# Reading a minibinder's interface with alpha-tubulin N-acetyltransferase

A proline sits in a surface loop of alpha-tubulin N-acetyltransferase from Plasmodium knowlesi, offering a rigid ring for packing and a backbone oxygen for hydrogen bonding. A 94-residue minibinder covers this loop and its surroundings with two helices and the loop between them. Nothing here is measured: both the structures and the effects on binding are computed predictions.

The target sequence: MNIPPEKMHNLEIKKHSRVDLLLLRSSDFHSFRKLQRDVDEMGLLSSTEQHLSGILTTLDNITDQDNTLYCLTQEGELIGMLKIGTKRLYLYNGKDLHCRSCACLLDFYIQRNFRKRGLGLELFNFMLKDKAISPSRLCYDNPSYKLQSFLKKHFSPCALIKQPNNFVIFAEYFGEPEMGPFGQ

The starting binder: GRLTAAEWRRRREEFKEKVFKPAYARWQREEDALDRAQDALGVEFDEALTEEQERVLAVLVAARRRVQRAIAPVHDEFIRLVEAERRAEERERQ

The predicted pose of the binder on its target:
């Protein structure tokens, strides 16, 4: 994708952990409420596009679930978001189920008008650098076909392996075959 | 639950071989077929979709939900057996 013209200017990515949101609420309540409205509205858009019965992301559930939210804005307007968290998952490696505390990508959305410009990759890479983690160490929560296509396009040739709990992982998640599964 | 860890392990292994693995294999075949149907649309991640393509994708989403609903209770039971064994092992170490 070529760099788009002037629409790529004034882009910012901001990280919001639970601590960040608590501080924002106490220090600048107006900005907190604007962020909440913008995030909750985008969460509805994301869930609607994925044909989900419930909303995956609200600003409240970032603090409630101790998640991290990355917000992409253009000239102050929210145009994309990415949610990361930790979940206790049972993953099947072909031999046994293994219970692990897993870093998970929980929601990832770019507004339709801002797609085809590399912004999703920018947001994803920002998160990877901030969390010091590779994409092969993440568990992807019920990723849409679009998200799966995105992962294949940008992190090929790694195969994706579907789990019966609606998560998807890279084949490399389990490590080398001779090293065995994660955990016992 | 008064079963020993060894008794729970036997139940888990039998369930894995007789129930989970066959269900997992069926689930994989169904997911693969749905992936092929989706790939046949030829839609790139960043393309605008026609109304017909949206309808087909909605059907595929619904089909994936049905496939998931079929394996979910089997996966949940496997988890339950894994946890029952783990708790029995913990009791026997005390």
């Amino acid at each position: 994708m070529n760099i788009p013209p002037e629409k790529m200017h004034n882009l910012e990515i901001k990280k919001h952990s639970r601590v960040d949101l608590l501080l924002l609420r106490s220090s600048d309540f107006h900005s907190f409420r604007k962020l909440q409205r913008d995030v909750d509205e985008m969460g509805l858009l994301s869930s609607t596009e994925q044909h989900l019965s419930g909303i995956l992301t609200t600003l409240d559930n970032i603090t409630d679930q101790d998640n991290t939210l990355y917000c992409l804005t253009q000239e102050g307007e929210l145009i994309g978001m990415l949610k990361i968290g930790t979940k206790r998952l049972y993953l099947y490696n072909g031999k046994d189920l293994h219970c692990r505390s897993c870093a998970c990508l929980l929601d990832f959305y770019i507004q339709r008008n801002f797609r085809k410009r590399g912004l999703g990759l920018e947001l994803f890479n920002f998160m990877l650098k901030d969390k010091a983690i590779s994409p092969s160490r993440l568990c992807y929560d019920n990723p849409s076909y679009k998200l799966q296509s995105f992962l294949k396009k940008h992190f090929s040739p790694c195969a994706l392996i579907k789990q019966p709990n609606n998560f998807v992982i890279f084949a490399e998640y389990f490590g080398e075959p001779e090293m065995g599964p994660f955990g016992q | 639950g008064r079963l020993t860890a060894a008794e729970w392990r036997r139940r888990r292994e039998e369930f894995k071989e007789k129930v989970f693995k066959p269900a997992y294999a069926r689930w994989q075949r169904e997911e693969d077929a749905l992936d092929r149907a989706q790939d046949a649309l030829g839609v790139e991640f960043d393309e605008a979709l026609t109304e017909e393509q949206e309808r087909v994708l909605a059907v595929l989403v619904a089909a994936r939900r049905r496939v998931q609903r079929a394996i979910a209770p089997v996966h949940d039971e496997f988890i339950r057996l894994v946890e029952a064994e783990r708790r029995a092992e913990e009791r026997e170490r005390q």

Each mutant is made from the baseline, the best design so far, and compared with it. All substitutions are in the binder, and they carry forward only when a mutant becomes the baseline.

## Along the two helices

What happens with Q38→L, R65→L and I79→L, where Q38 rests on target Y145, R65 hydrogen-bonds to the target's H51 backbone, and I79 meets target Y90? The set is predicted to impair binding. L38 and L79 keep their partners, but L65 has none, making its lost hydrogen bond a plausible cause.

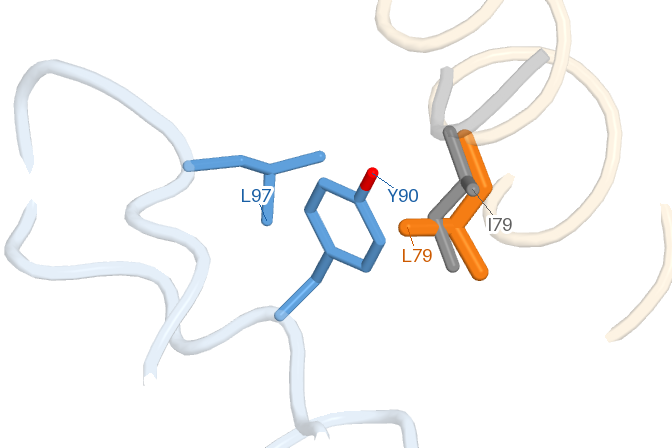
I79→L beside target Y90 and L97, with the old side chain gray, the new one orange and target residues blue. Only one of the repeated predictions is pictured each time, with dashes for its possible hydrogen bonds; the description keeps to bonds found in a majority of the models.

How about L49→M, which grazes target Y145, with E83→D, which shortens an acid touching target R88 and Y90? Predicted binding stays about level. M49 has no lasting contact, while D83 loses the R88 salt bridge but still hydrogen-bonds to Y90, suggesting that the bridge is dispensable.

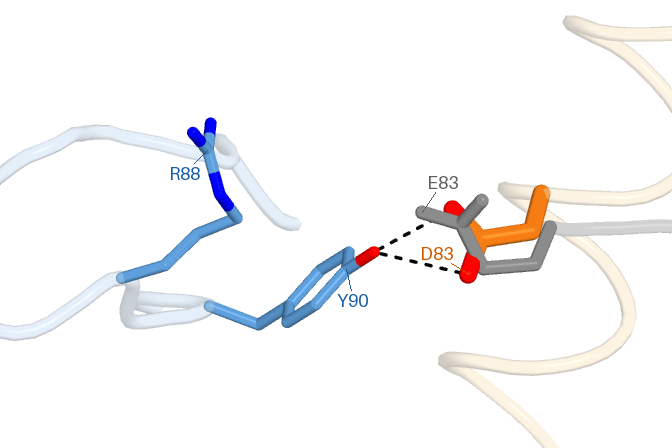
E83→D with target R88 and Y90.

Do W8→Q and D32→E, neither with a steady partner, matter alongside F78→L, which removes a ring lying against target Y92 and L97? The model sees little difference. Q8 and E32 remain unengaged, and L78 keeps only L97, so a smaller hydrophobic side chain may suffice there.

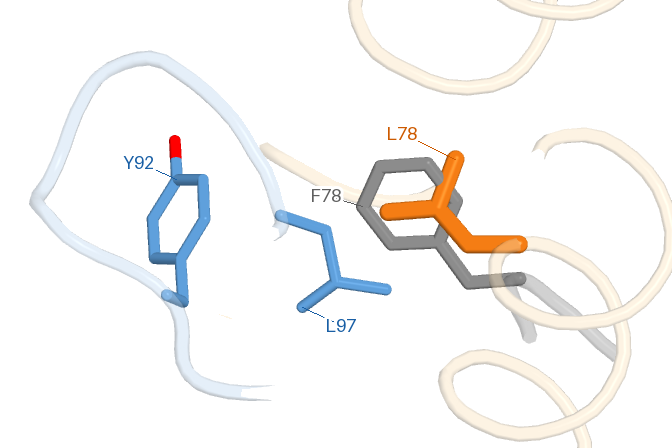
F78→L near target Y92 and L97.

What follows from K16→Q, Q68→T and E83→W, given that K16 engages target K95 and D96, Q68 meets target P164 and N166, and E83 reaches target R88 and Y90? Binding is predicted to suffer. Q16 loses the D96 salt bridge, T68 hydrogen-bonds to N166 instead of the P164 backbone, and W83 merely brushes Y90. Any of these losses could contribute.

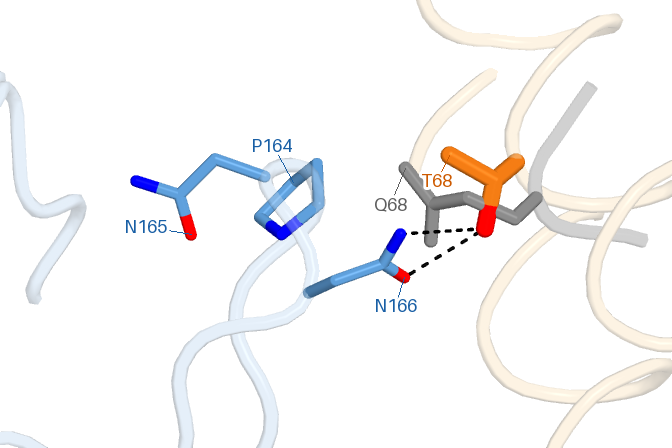
Q68→T beside target P164, N165 and N166.

## The middle of the interface and the binder's loop

What if D35→S removes a salt bridge to target K162, while Q38→Y and L49→F add rings at positions that respectively touch and graze target Y145? This is predicted to improve binding, and the mutant becomes the baseline. S35 hydrogen-bonds to K162, Y38 lies against Y145, and F49 meets target K146. Binder R64 also gains a hydrogen bond to the target's P143 backbone. Broader aromatic packing may help, though no substitution is tested alone.

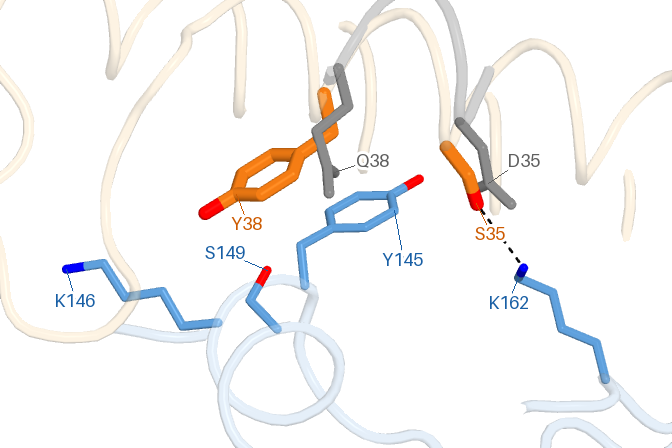
Q38→Y and D35→S among target Y145, K146, S149 and K162.

Does anything shift with Q28→L, which skims target F182, and E54→D, which shortens an acid hydrogen-bonded to target H51? Predicted binding improves slightly, so both join the baseline. L28 brushes target K162 and D54 keeps the H51 bond. The gain may be indirect, since binder Y24 and E31 form new hydrogen bonds with K162.

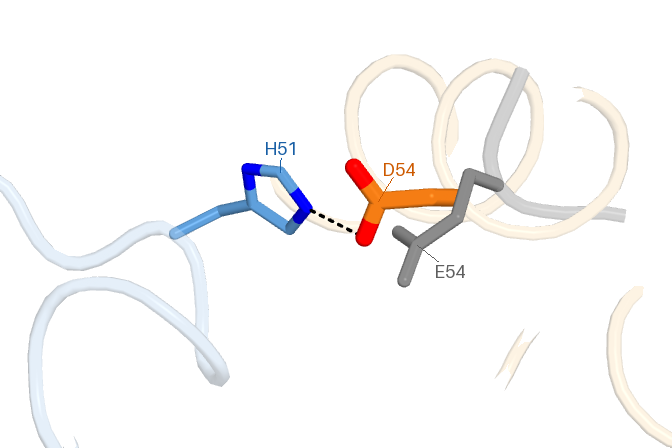
E54→D next to target H51.

How do E47→Y and E83→Q fare, when E47 touches target K116 and shares a backbone hydrogen bond with target K146, and E83 contacts target Y90? They are predicted to impair binding. Y47 lies against target M1 and K116 without the K146 bond, and Q83 keeps its hydrogen bond to Y90 but not its packing. Either loss might be responsible.

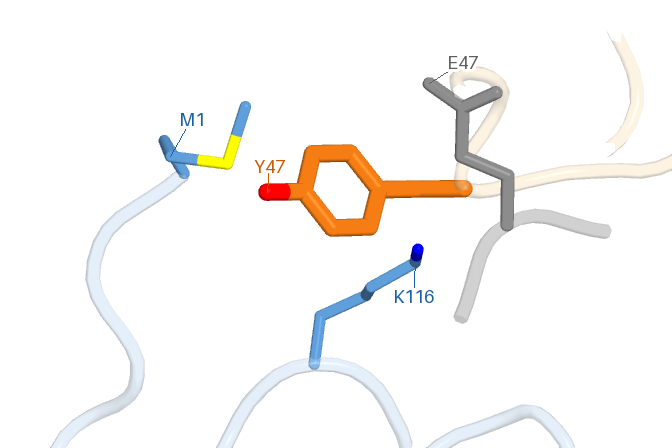
E47→Y with target M1 and K116.

What comes of F45→Q, replacing a ring nestled among target K146, S149, F150, K153 and H154, plus R86→I at the fringe of target C99? Predicted binding hardly moves. Q45 retains S149 and F150, and I86 has no steady partner. Despite its broad contact, the ring appears replaceable by a neutral polar side chain.

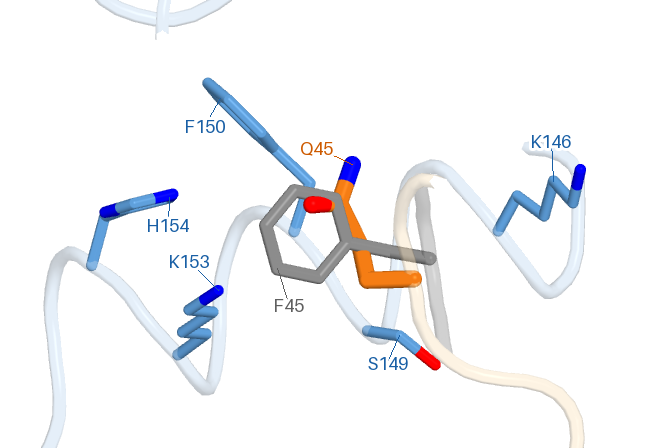
F45→Q amid target K146, S149, F150, K153 and H154.

## Around the target's P143 and P164 loops

What do W27→Y and R64→F do, where W27 covers target K162, Q163 and P164, and R64 lies on target Y145 while hydrogen-bonding to target N142 and the P143 backbone? The prediction is weaker binding. Y27 trades its packing for a hydrogen bond to the Q163 backbone, and F64 only skims N142 and Y145. Phenylalanine cannot donate arginine's hydrogen bonds, which may explain part of the decline.

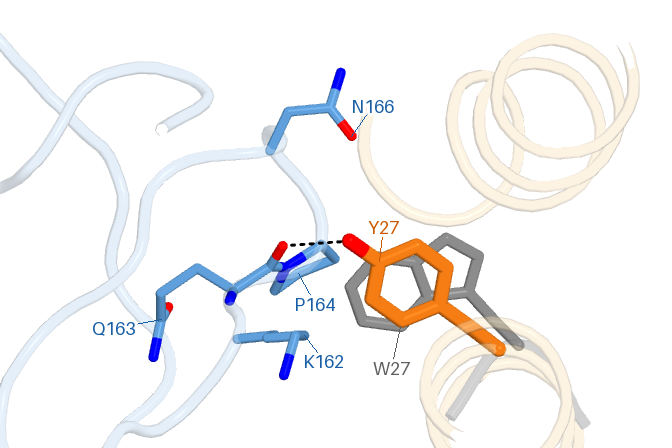
W27→Y beside target K162, Q163, P164 and N166.

And if L60→A trims a residue grazing target Y145, while Q68→N shortens the amide touching target P164 and N166? This is predicted to impair binding severely. A60 loses touch, and N68 hydrogen-bonds to N166 rather than the P164 backbone, as threonine does. Glutamine's reach probably matters, although losing the leucine could also disturb the binder's own packing.

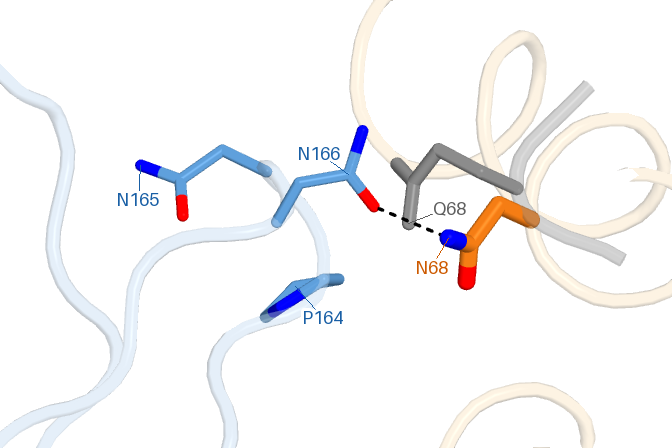
Q68→N near target P164, N165 and N166.

What does R64→N do alone, placing a small amide where arginine meets target N142, P143 and Y145? Predicted binding weakens. N64 makes only glancing contact with target N142, Y145 and N166. Here the effect belongs to one position, and polarity alone seems insufficient without arginine's length or charge.

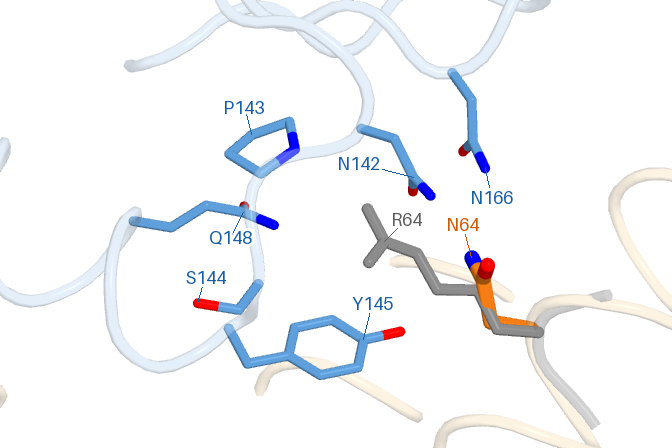
R64→N among target N142, P143, Y145 and N166.

## Near target H51, K116 and K162

How does the design respond to A48→Q, at the edge of target K146, and V61→A, which shrinks a residue resting on target H51? The pair is predicted to impair binding. Q48 reaches target R112 and A61 still touches H51, so the local contacts offer no clear explanation. Elsewhere, binder E31 and S35 lose hydrogen bonds with target K162.

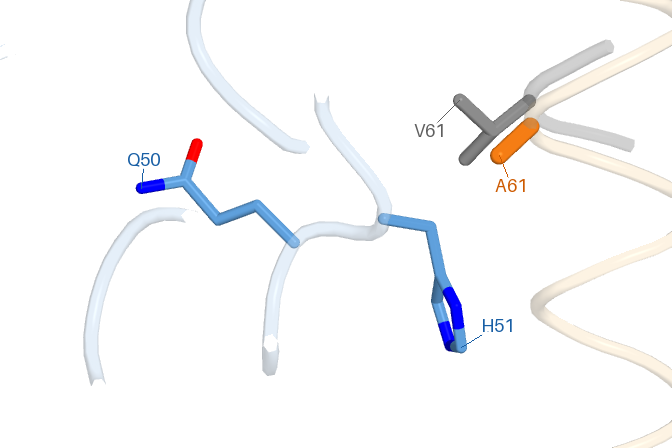
V61→A beside target Q50 and H51.

What about F45→D, at the ring lying along the target helix from K146 to H154, with D46→W, at an acid touching target K116? Binding is expected to weaken. D45 keeps only K146, W46 meets target R115 and K116, and binder E47 and F49 lose contacts with K146. Since glutamine is tolerated at binder position 45, the trouble may be aspartate's charge or shortness, or the bulky tryptophan next door.

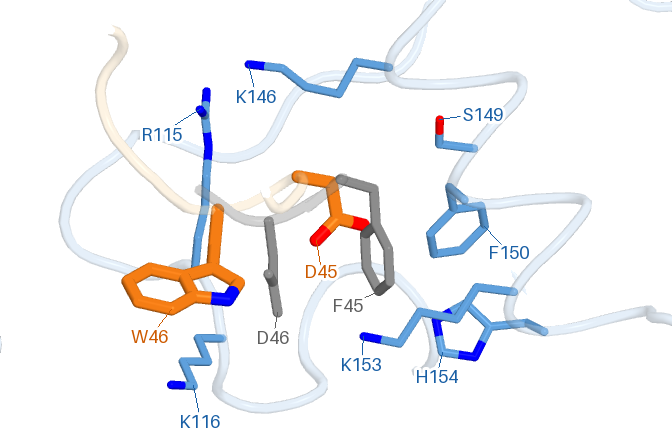
F45→D and D46→W with target R115, K116, K146, S149, F150, K153 and H154.

What results from E31→L alone, which removes an acid that rests on target K162 and shares a backbone hydrogen bond with it? It is predicted to improve binding, and L31 enters the baseline. Leucine keeps the packing without the hydrogen bond. Lysine has a long hydrocarbon stem beneath its charged tip, and that stem probably suits a nonpolar neighbour.

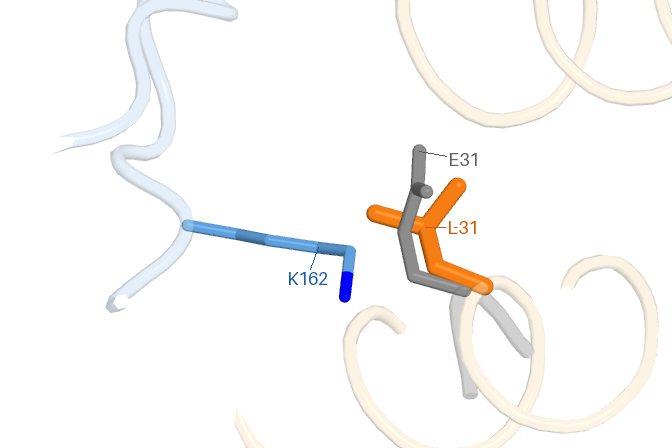
E31→L against target K162.

## The binder's aromatic residues and their neighbours

Where do W27→Y, F49→P and I79→M lead, with W27 covering target K162 through P164, F49 on target K146 and I79 on target Y90? Predicted binding is essentially unchanged. Y27 lies against target Q163 and P164 and hydrogen-bonds to the Q163 backbone and target N166. P49 disengages, and M79 keeps Y90. New bonds may offset lost loop packing, or each change may simply be tolerated.

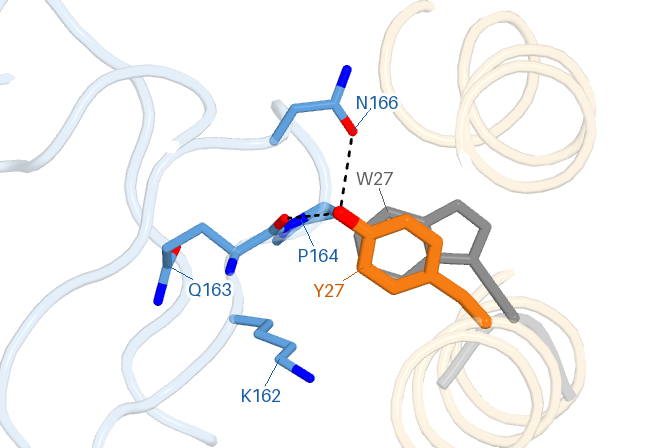
W27→Y with target K162, Q163, P164 and N166.

What is the effect of Y24→D, E47→W and I79→E, when Y24 touches target Y92 and the K162 backbone, E47 meets target K116 and K146, and I79 rests on target Y90? Together they are predicted to impair binding. W47 preserves its contacts and E79 adds target L97, but D24 scarcely reaches target Y92 and P164. Losing the tyrosine's packing and hydrogen bond is a reasonable suspect.

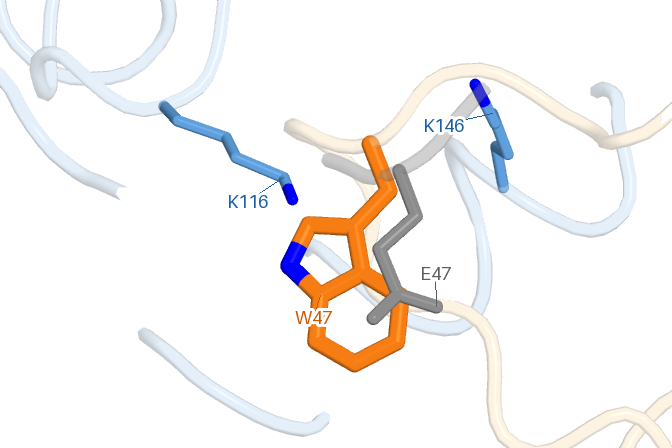
E47→W beside target K116 and K146.

How do F20→L and H75→V compare with the rings they replace, F20 on target Y92 and P164, and H75 on target P164 and N165? Modelled binding declines. L20 shifts to target F182, V75 keeps only P164, and binder R12 and K16 lose bonds to target D96 and K95, respectively. The rings may help seat this end of the binder.

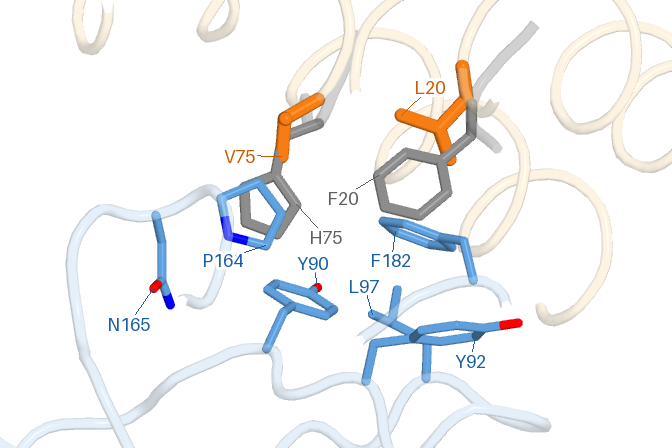
H75→V and F20→L among target Y90, Y92, L97, P164, N165 and F182.

What happens when Y24→I, R64→F and Q68→T come together, with Y24 on target Y92 and K162, R64 on target P143 and Y145, and Q68 now hydrogen-bonded to target N142 while touching N166? A large loss of binding is predicted. I24 moves onto target P164, while F64 and T68 make only faint contact. Each position gives up its hydrogen bond, which probably loosens the centre of the interface.

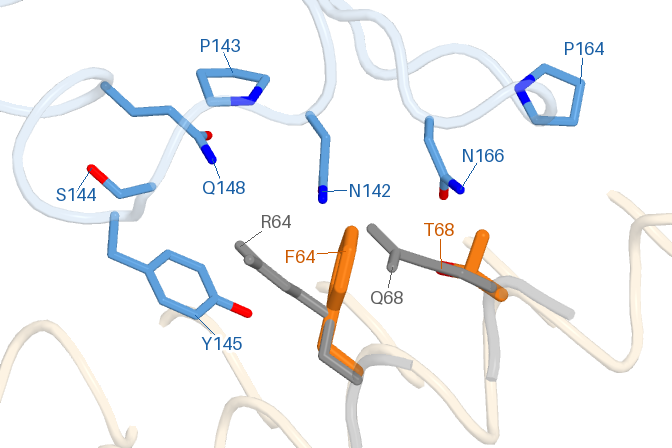
R64→F and Q68→T near target N142, P143, Y145, P164 and N166.

## The whole interface

The best design carries Q28→L, E31→L, D35→S, Q38→Y, L49→F and E54→D. It is predicted to bind far better than the start, with a confidently modelled interface.

Its sequence: GRLTAAEWRRRREEFKEKVFKPAYARWLRELDALSRAYDALGVEFDEAFTEEQDRVLAVLVAARRRVQRAIAPVHDEFIRLVEAERRAEERERQ

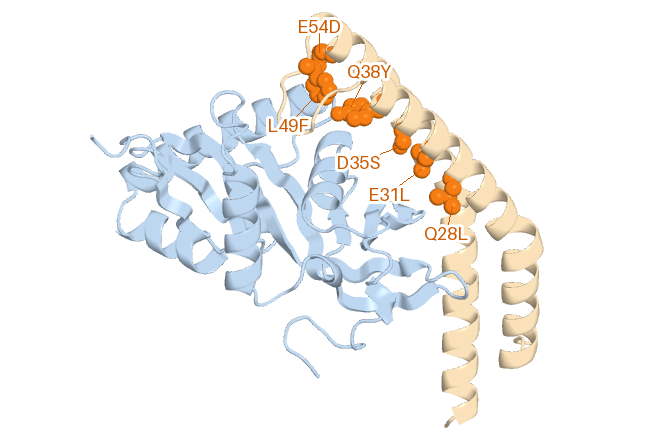
The final complex, with the target pale blue, the binder pale orange and side chains that differ from the start as orange spheres.

At the centre, the predictions favor long hydrogen-bond donors: arginine at binder position 64 for target P143 and Y145, and glutamine at 68 for the space by target N142, P164 and N166. They also favor leucine over glutamate at binder position 31, against target K162. Only positions 31 and 64 are tested alone, so the other preferences are less certain.

Around that centre, the favored designs keep binder rings F20, Y24 and H75 over target Y92, P164 and N165, an aromatic residue at binder position 27, and binder Y38 against target Y145. Binder D54, V61 and R65 surround target H51.

The models appear to tolerate glutamine at binder position 45, leucine at 78 and aspartate at 83. They disfavor mutants that shorten the central donors or make position 64 nonpolar, strip the rings from position 24 or from 20 and 75 together, or pair aspartate at 45 with tryptophan at 46.